# Reading a nanobody interface on a LytR/AlgR family regulator

The starting design is a 119-residue nanobody that meets its target with all three CDR loops and part of its framework. The target is a LytR/AlgR family response regulator transcription factor from Coprobacillaceae, possibly a single domain of it. Every structure and binding outcome here is computed, not measured.

Target sequence: MLLKDIFYMERKLRTTFIVTPTHTYSTSEKLEDLLKRLGETFAMPHRSYIINLKMVQEITKDSALLVDGTSIPISRSYYKTLKDQINNLIP

Starting nanobody: QVQLQESGGGLVQPGGSLRLSCAASGFTFSNSAMSWVRQAPGEGREWVSTISAFRGNTVYADSVKGRFTIARDNVKNTLYLLMDSLKSDDTAVYYCARRVPSPPPFYYWGQGTQVTVSS

In silico complex, binder last:
């Protein structure tokens, strides 16, 4: 599994689901711990999600649309930080 | 019943080009994001590219960016992969793939088409 190919991760209860183009994996690791091991192209738009910014098609005030059609919610408290991260990736 | 059938593979020299096709049936093709995935001998599956529904936004793995082009024809229900500047590392079986984001997510695969790049 190549970490750079992940679409997103979702935390449900004590399980984190890692969604990729080829498989969905699960782990007990928390999103915060996983984020520390992921590169700068990953961000949290919501307390329950990590997204791969390279897979984002569109960002609105309340959601991120990924290229695979998945819509990920963006909470208000995460929006500014998310936009700053996206801007820092654009040369 | 979802069906995905790849074709267009073959033997090609380094630096050559190929176009792969994937005929899709059993679902509304235009509403689905579609992917190409490849598997080299003795290795796991490697994601190649994804194209979004309708508008056809594209993302590529770093290993193929600038050399491969994913495209779709929503009238013919066909997914394409245009491969240029082929290298020996591109030798693999290429699969057309669809992920349905239902609980739980479900993955559909074609049978694959062999691409062999050798001098």
């Amino acid at each position: 599994m190549l970490l750079k190919d992940i679409f997103y991760m979702e935390r449900k209860l004590r399980t984190t689901f890692i969604v990729t183009p080829t498989h969905t994996y699960s782990t007990s690791e928390k999103l915060e711990d996983l984020l520390k091991r992921l590169g700068e192209t990953f961000a949290m738009p919501h307390r329950s999600y990590i997204i791969n910014l390279k897979m984002v098609q569109e960002i609105t005030k309340d959601s991120a649309l990924l290229v695979d059609g998945t819509s990920i919610p963006i909470s208000r408290s995460y929006y500014k930080t998310l936009k700053d991260q996206i801007n820092n990736l654009i040369p | 019943q979802v069906q995905l059938q790849e074709s267009g593979g073959g033997l090609v020299q380094p630096g050559g080009s190929l176009r792969l096709s994937c005929a899709a049936s059993g679902f509304t093709f235009s509403n689905s994001a579609m992917s190409w995935v490849r598997q080299a001998p003795g290795e796991g599956r490697e994601w190649v590219s994804t194209i979004s529904a309708f508008r056809g936004n594209t993302v590529y793995a770093d290993s193929v960016k600038g050399r491969f082009t994913i495209a779709r024809d929503n009238v013919k229900n066909t997914l394409y992969l245009l491969m240029d500047s082929l290298k020996s590392d591109d030798t693999a079986v290429y699969y057309c793939a669809r992920r349905v984001p239902s609980p739980p997510p479900f993955y559909y695969w074609g049978q694959g088409t062999q691409v062999t790049v050798s001098s």

Numbering is sequential along each chain, not an antibody scheme. In CDR2, binder Thr50, Ser52 and Val59 gather around target Val67. In CDR3, binder Arg99 pairs with target Asp68, while binder Tyr107 lies along the target stretch from Thr20 to Thr24. Each step modifies the baseline, meaning the best design so far.

## CDR2 around target Val67

Step 1 changes binder serine 52 to tryptophan, and the prediction places it far below the baseline. Serine rests against target Val67, whereas the variant has no reliable docking arrangement. An indole is probably too bulky for this spot.

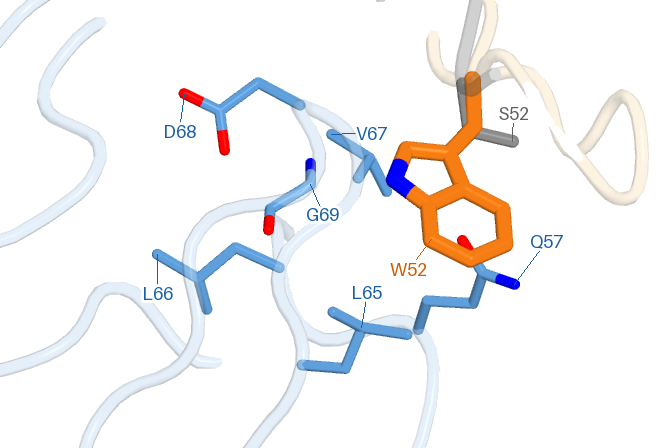
Serine 52 to tryptophan, with the old side chain gray, the new one orange, and target residues including Gln57 and Val67 blue. These views use one predicted model apiece and draw its polar contacts as dashes; the text counts only contacts that most of the models share.

Step 2 changes binder valine 59 to leucine. The predicted verdict is a much poorer binder. Valine touches target Met55 and Val67, but with leucine the placement becomes uncertain. Both are hydrophobic, so shape is the likely problem.

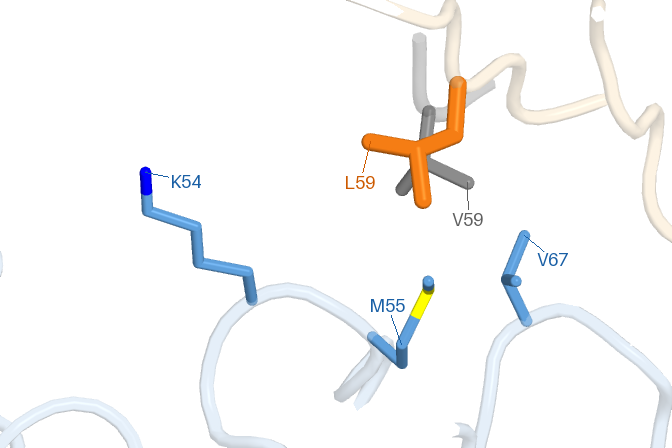
Valine 59 to leucine beside target Lys54, Met55 and Val67.

Step 3 combines binder serine 52 to methionine with arginine 55 to threonine, leaving the modelled hold far looser. Ser52 has Val67 as its target partner, Arg55 has no consistent one, and the variant cannot be placed with confidence. Crowding at 52 is plausible, though the two effects cannot be separated.

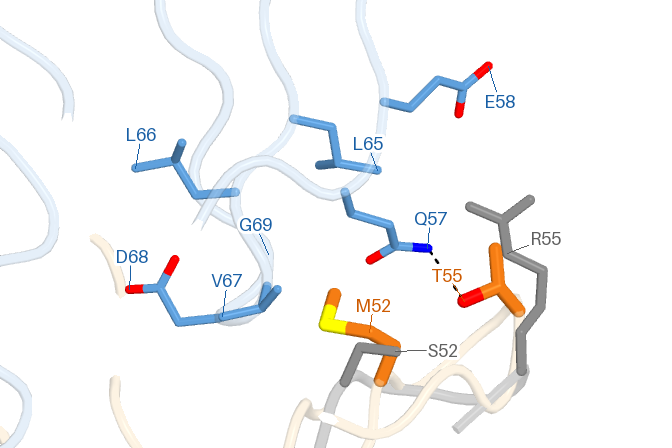
Serine 52 to methionine and arginine 55 to threonine, with target Gln57, Glu58 and Val67.

Step 4, binder valine 59 to isoleucine, has an unfavorable predicted effect. Valine's fit against target Met55 and Val67 again gives way to an uncertain pose. Isoleucine keeps valine's beta branch, perhaps why it suffers less than leucine, but an extra carbon seems unwelcome.

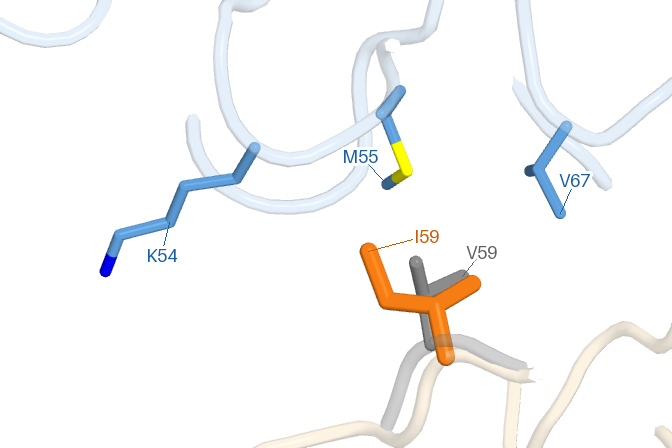
Valine 59 to isoleucine beside target Met55 and Val67.

Step 5 pairs binder serine 52 to glutamine with proline 105 to serine, and the prediction ranks it far below the baseline. Beforehand, Ser52 meets target Val67 and Pro105 only grazes target Thr24; afterward, no dependable pose emerges. Position 52 is the natural suspect, but it is not isolated here.

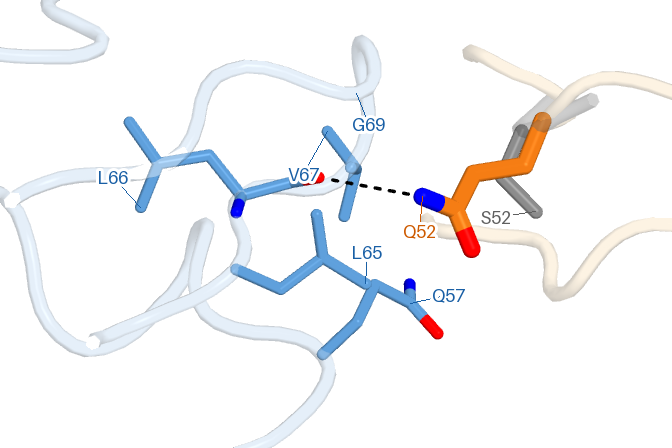
Serine 52 to glutamine near target Gln57, Leu66 and Val67.

Step 6 changes binder serine 52 to valine alone. The computed verdict is a badly impaired binder, with no trustworthy pose to replace serine's contact with target Val67. Even modest, branched bulk appears too much here. The starting design remains the baseline.

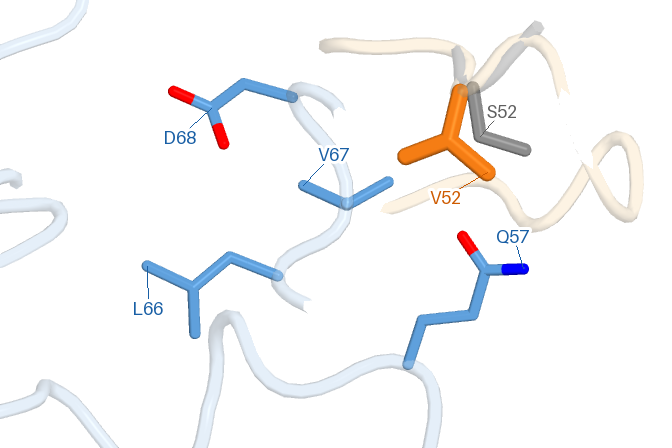
Serine 52 to valine, overlaid on the earlier design's pose, near target Gln57 and Val67.

## CDR3 along target Thr20 to Thr24

Step 7, binder proline 105 to asparagine, tightens the predicted hold. Where proline merely brushes target Thr24, asparagine hydrogen bonds to it. Either that bond or release from proline's backbone constraint could be responsible. Asn105 joins the baseline.

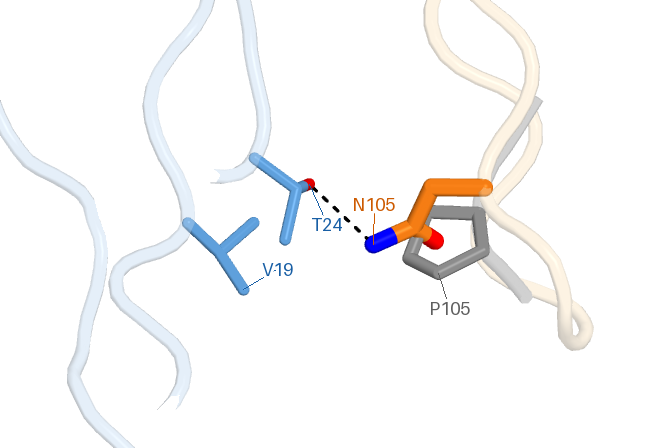
Proline 105 to asparagine beside target Val19 and Thr24.

Step 8, binder tyrosine 107 to phenylalanine, is strongly unfavorable for predicted binding. Both rings lie against target Pro21, Thr22 and His23, but tyrosine's hydrogen bonds to the backbone of Thr20, His23 and Thr24, and to the Thr24 side chain, disappear. Binder Asn105 also loses target Thr24, and binder Arg99 loses target Val19. A new contact between binder Asp62 and target Lys4 does not compensate. The hydroxyl seems to anchor this part of CDR3.

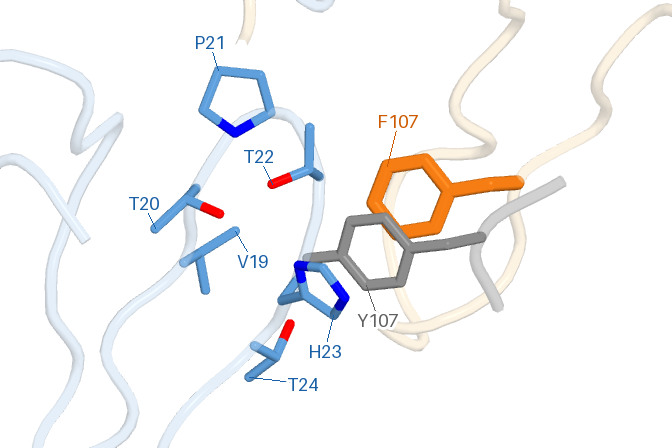
Tyrosine 107 to phenylalanine against target Val19 through Thr24.

Step 9 changes binder asparagine 105 to leucine, which the prediction puts about level with the baseline. The hydrogen bond gives way to glancing contacts with target Tyr8, Val19 and Thr24. This suggests that the earlier gain owes more to removing proline than to that particular bond. Asn105 stays.

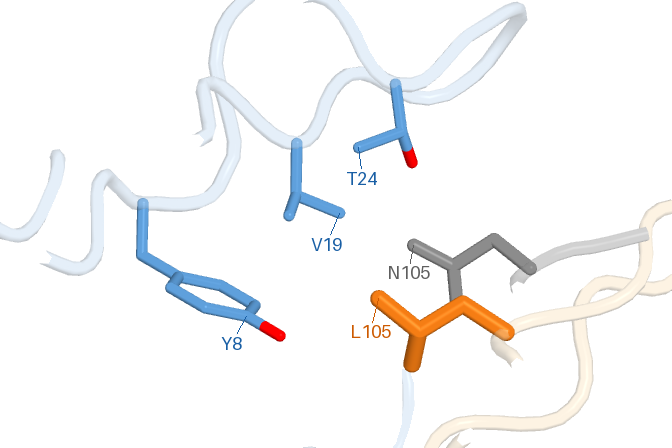
Asparagine 105 to leucine near target Tyr8, Val19 and Thr24.

## The patch around target Phe7, Val67 and Asp68

Step 10 changes binder threonine 50 to glutamate. The predicted verdict is a much weaker binder. Threonine sits against target Val67, while the variant finds no convincing pose. A carboxylate probably fits poorly between hydrophobic side chains and the target's acidic Asp68.

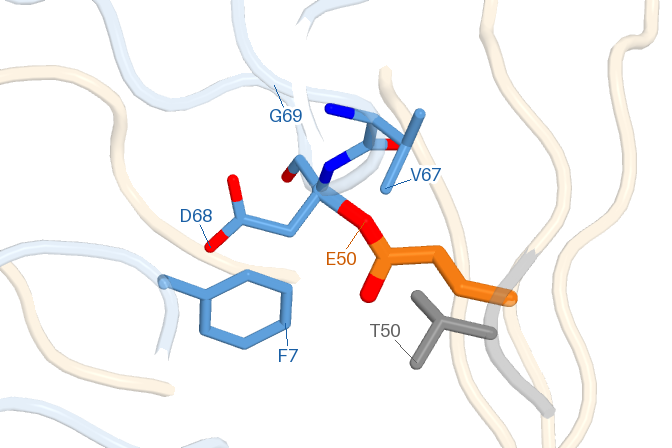
Threonine 50 to glutamate near target Phe7, Val67 and Asp68.

Step 11, binder arginine 99 to serine, loosens the modelled hold. Arginine leans on target Val19, forms a salt bridge with Asp68 and hydrogen bonds to Thr70. Serine scarcely reaches Asp68 and is presumably too short to fill the site. Binder Asn105 also loses its bond to target Thr24, and binder Tyr107 its bond to that residue's backbone.

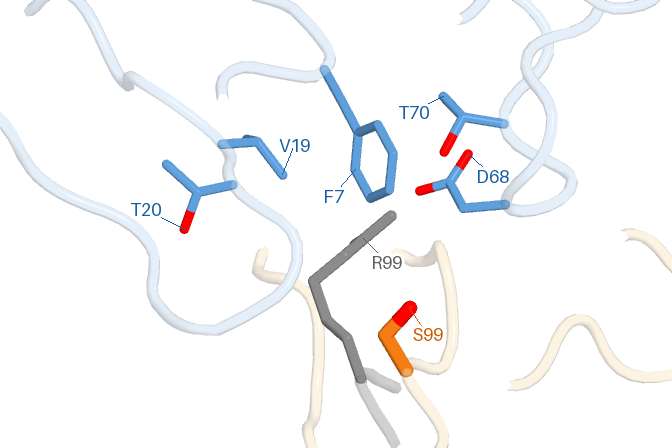
Arginine 99 to serine with target Val19, Asp68 and Thr70.

Step 12, binder threonine 50 to leucine, is unfavorable for computed binding. Leucine keeps target Val67 and adds Phe7, while binder Asn57 gains a hydrogen bond to target Gln57. These contacts do not explain the decline, a reminder that touching more of the target need not help.

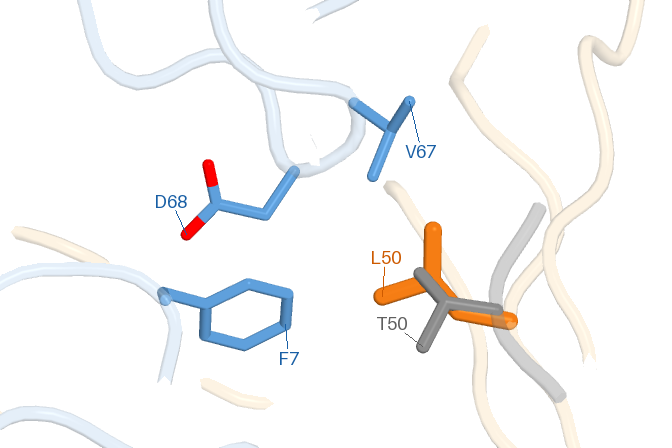
Threonine 50 to leucine near target Phe7, Val67 and Asp68.

Step 13 changes binder arginine 99 to leucine, and the prediction places it roughly level with the baseline. Leucine trades arginine's contacts for packing against target Phe7, and binder Asn105 and Tyr107 lose their hydrogen bonds to target Thr24. Hydrophobic packing can apparently offset those losses, so the salt bridge looks replaceable. Arg99 stays.

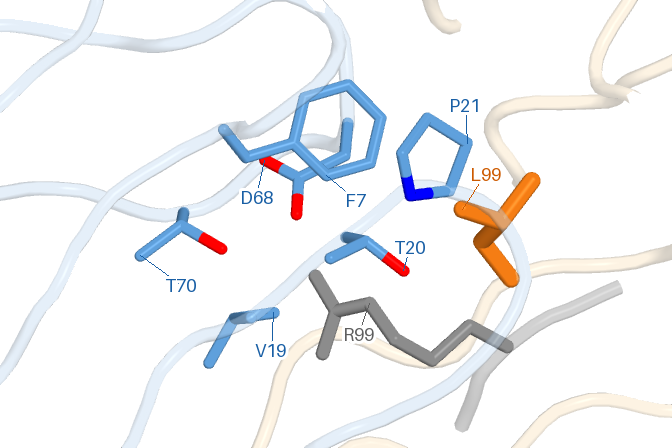
Arginine 99 to leucine among target Phe7, Val19, Asp68 and Thr70.

## Loop positions at the rim

Step 14 changes binder proline 103 to arginine. The predicted verdict is an improved binder. Neither residue holds a steady contact with the target, but binder Pro101 now meets target Gly69, while binder Asn105 loses its bond to target Thr24. The benefit may be indirect, through a change in loop shape. Arg103 is carried forward.

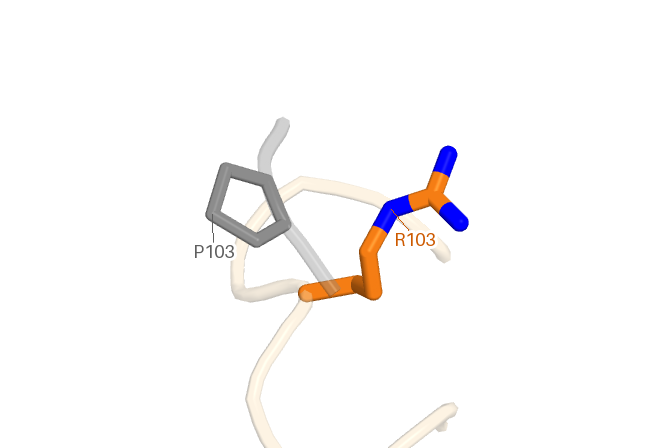
Proline 103 to arginine, with no target residue near enough to draw.

Step 15 combines binder phenylalanine 54 to arginine with threonine 58 to proline, leaving the predicted hold tighter. Neither position consistently touches the target, before or after. Nearby, binder Ser52 gains a hydrogen bond to target Gln57 as binder Asn57 loses its contact there. CDR2 may be settling differently, but neither substitution can be credited alone. Both enter the baseline.

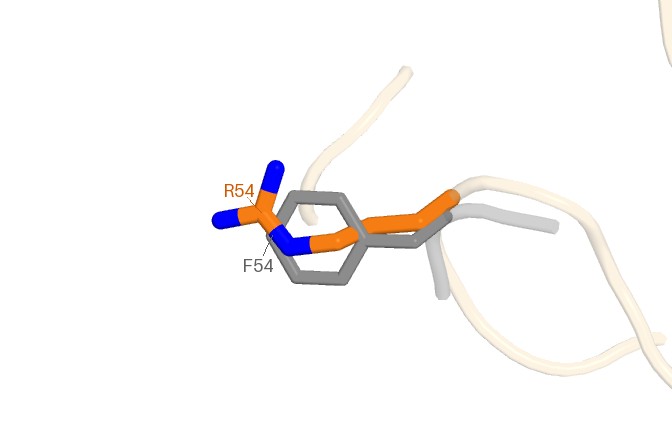
Phenylalanine 54 to arginine, with no target residue within drawing range.

## CDR3 between target Thr24 and Asp68

Step 16, binder tyrosine 107 to threonine, is unfavorable for predicted binding. Threonine keeps none of tyrosine's packing or hydrogen bonds along target Thr20 to Thr24, suggesting that a hydroxyl needs the ring's reach. Binder Arg99 exchanges target Val19 and Thr70 for Phe7, and binder Pro104 loses a backbone hydrogen bond to target Thr24. A new salt bridge from binder Arg103 to target Glu10 does not make up the difference.

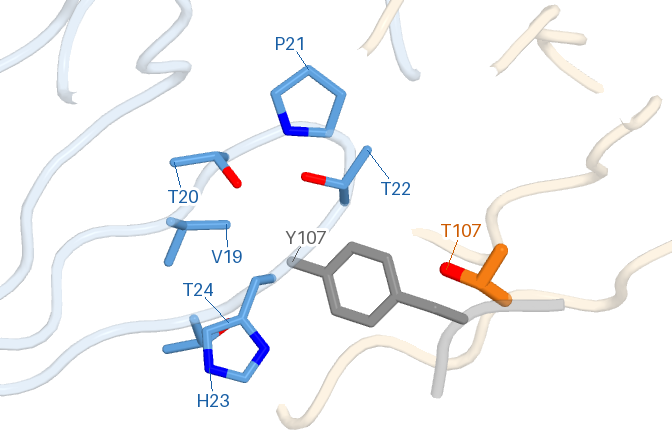
Tyrosine 107 to threonine beside target Val19 through Thr24.

Step 17 changes binder arginine 99 to lysine, which the prediction ranks below the baseline. Lysine touches target Asp68 without arginine's salt bridge or its Val19 and Thr70 contacts. Binder Asn105 gains contact with target His23 and bonds to the Thr20 and Thr24 backbone. However, binder Pro101 leaves target Gly69, and binder Pro104 and Tyr107 lose their bonds to target Thr24 and Thr20, respectively. Charge alone seems insufficient without arginine's polar network or leucine's packing.

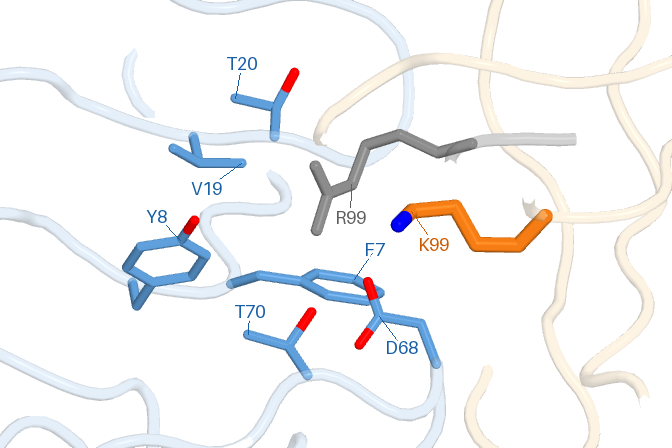
Arginine 99 to lysine near target Phe7, Val19, Asp68 and Thr70.

Step 18 changes binder proline 104 to glycine. The computed verdict is an impaired binder. Proline's backbone hydrogen bonds to target Thr24, whereas glycine makes no lasting contact, although binder Arg99 picks up target Phe7. This proline probably holds the backbone in a useful shape that flexible glycine does not maintain.

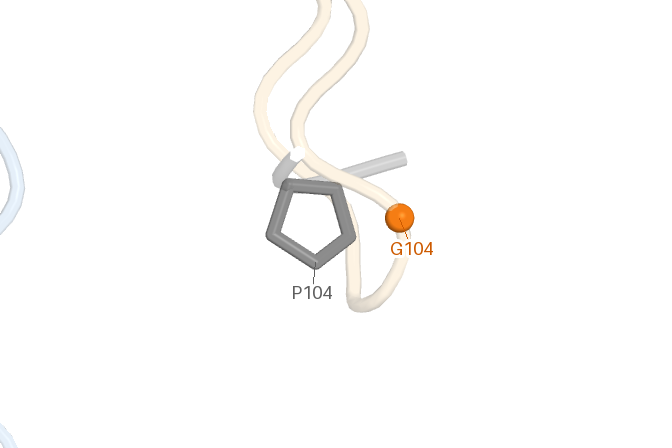
Proline 104 to glycine, with no target residue close enough to show.

## The interface as a whole

The best design is the baseline from step 15, predicted to bind far better than the start. It carries phenylalanine 54 to arginine, threonine 58 to proline, proline 103 to arginine and proline 105 to asparagine, and its interface is modelled with confidence.

Final nanobody: QVQLQESGGGLVQPGGSLRLSCAASGFTFSNSAMSWVRQAPGEGREWVSTISARRGNPVYADSVKGRFTIARDNVKNTLYLLMDSLKSDDTAVYYCARRVPSRPNFYYWGQGTQVTVSS

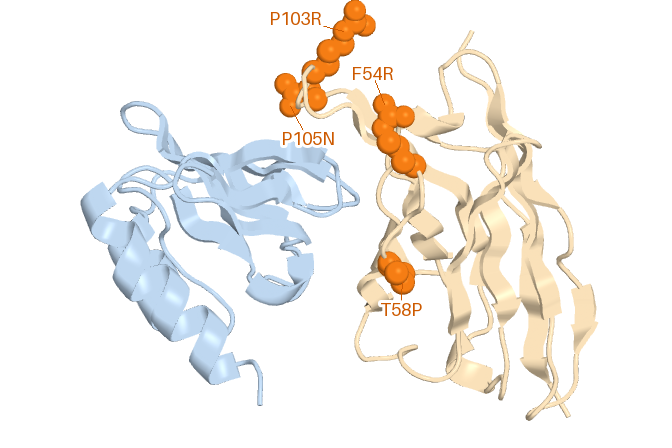
The final complex, with the target pale blue, the binder pale orange and side chains that differ from the start as orange spheres.

The predictions favor tyrosine at binder position 107, with its ring against target Pro21 to His23 and its hydroxyl available for hydrogen bonding. At binder 99 they favor arginine reaching target Asp68 and Thr70, with leucine against Phe7 about as good. Around target Val67 they favor compact binder residues: Thr50, Ser52 and Val59. Binder Ala33, Val37, Trp47 and Trp109 supply further packing, though none is varied here.

The predicted gains come from loop positions outside that core, and prolines need individual judgment: replacement helps at binder 103 and 105, while Pro104 is better kept than turned into glycine. The binder substitutions to avoid are larger side chains at 50, 52 or 59, an acid at 50, serine or lysine at 99, and loss of either the ring or the hydroxyl at 107.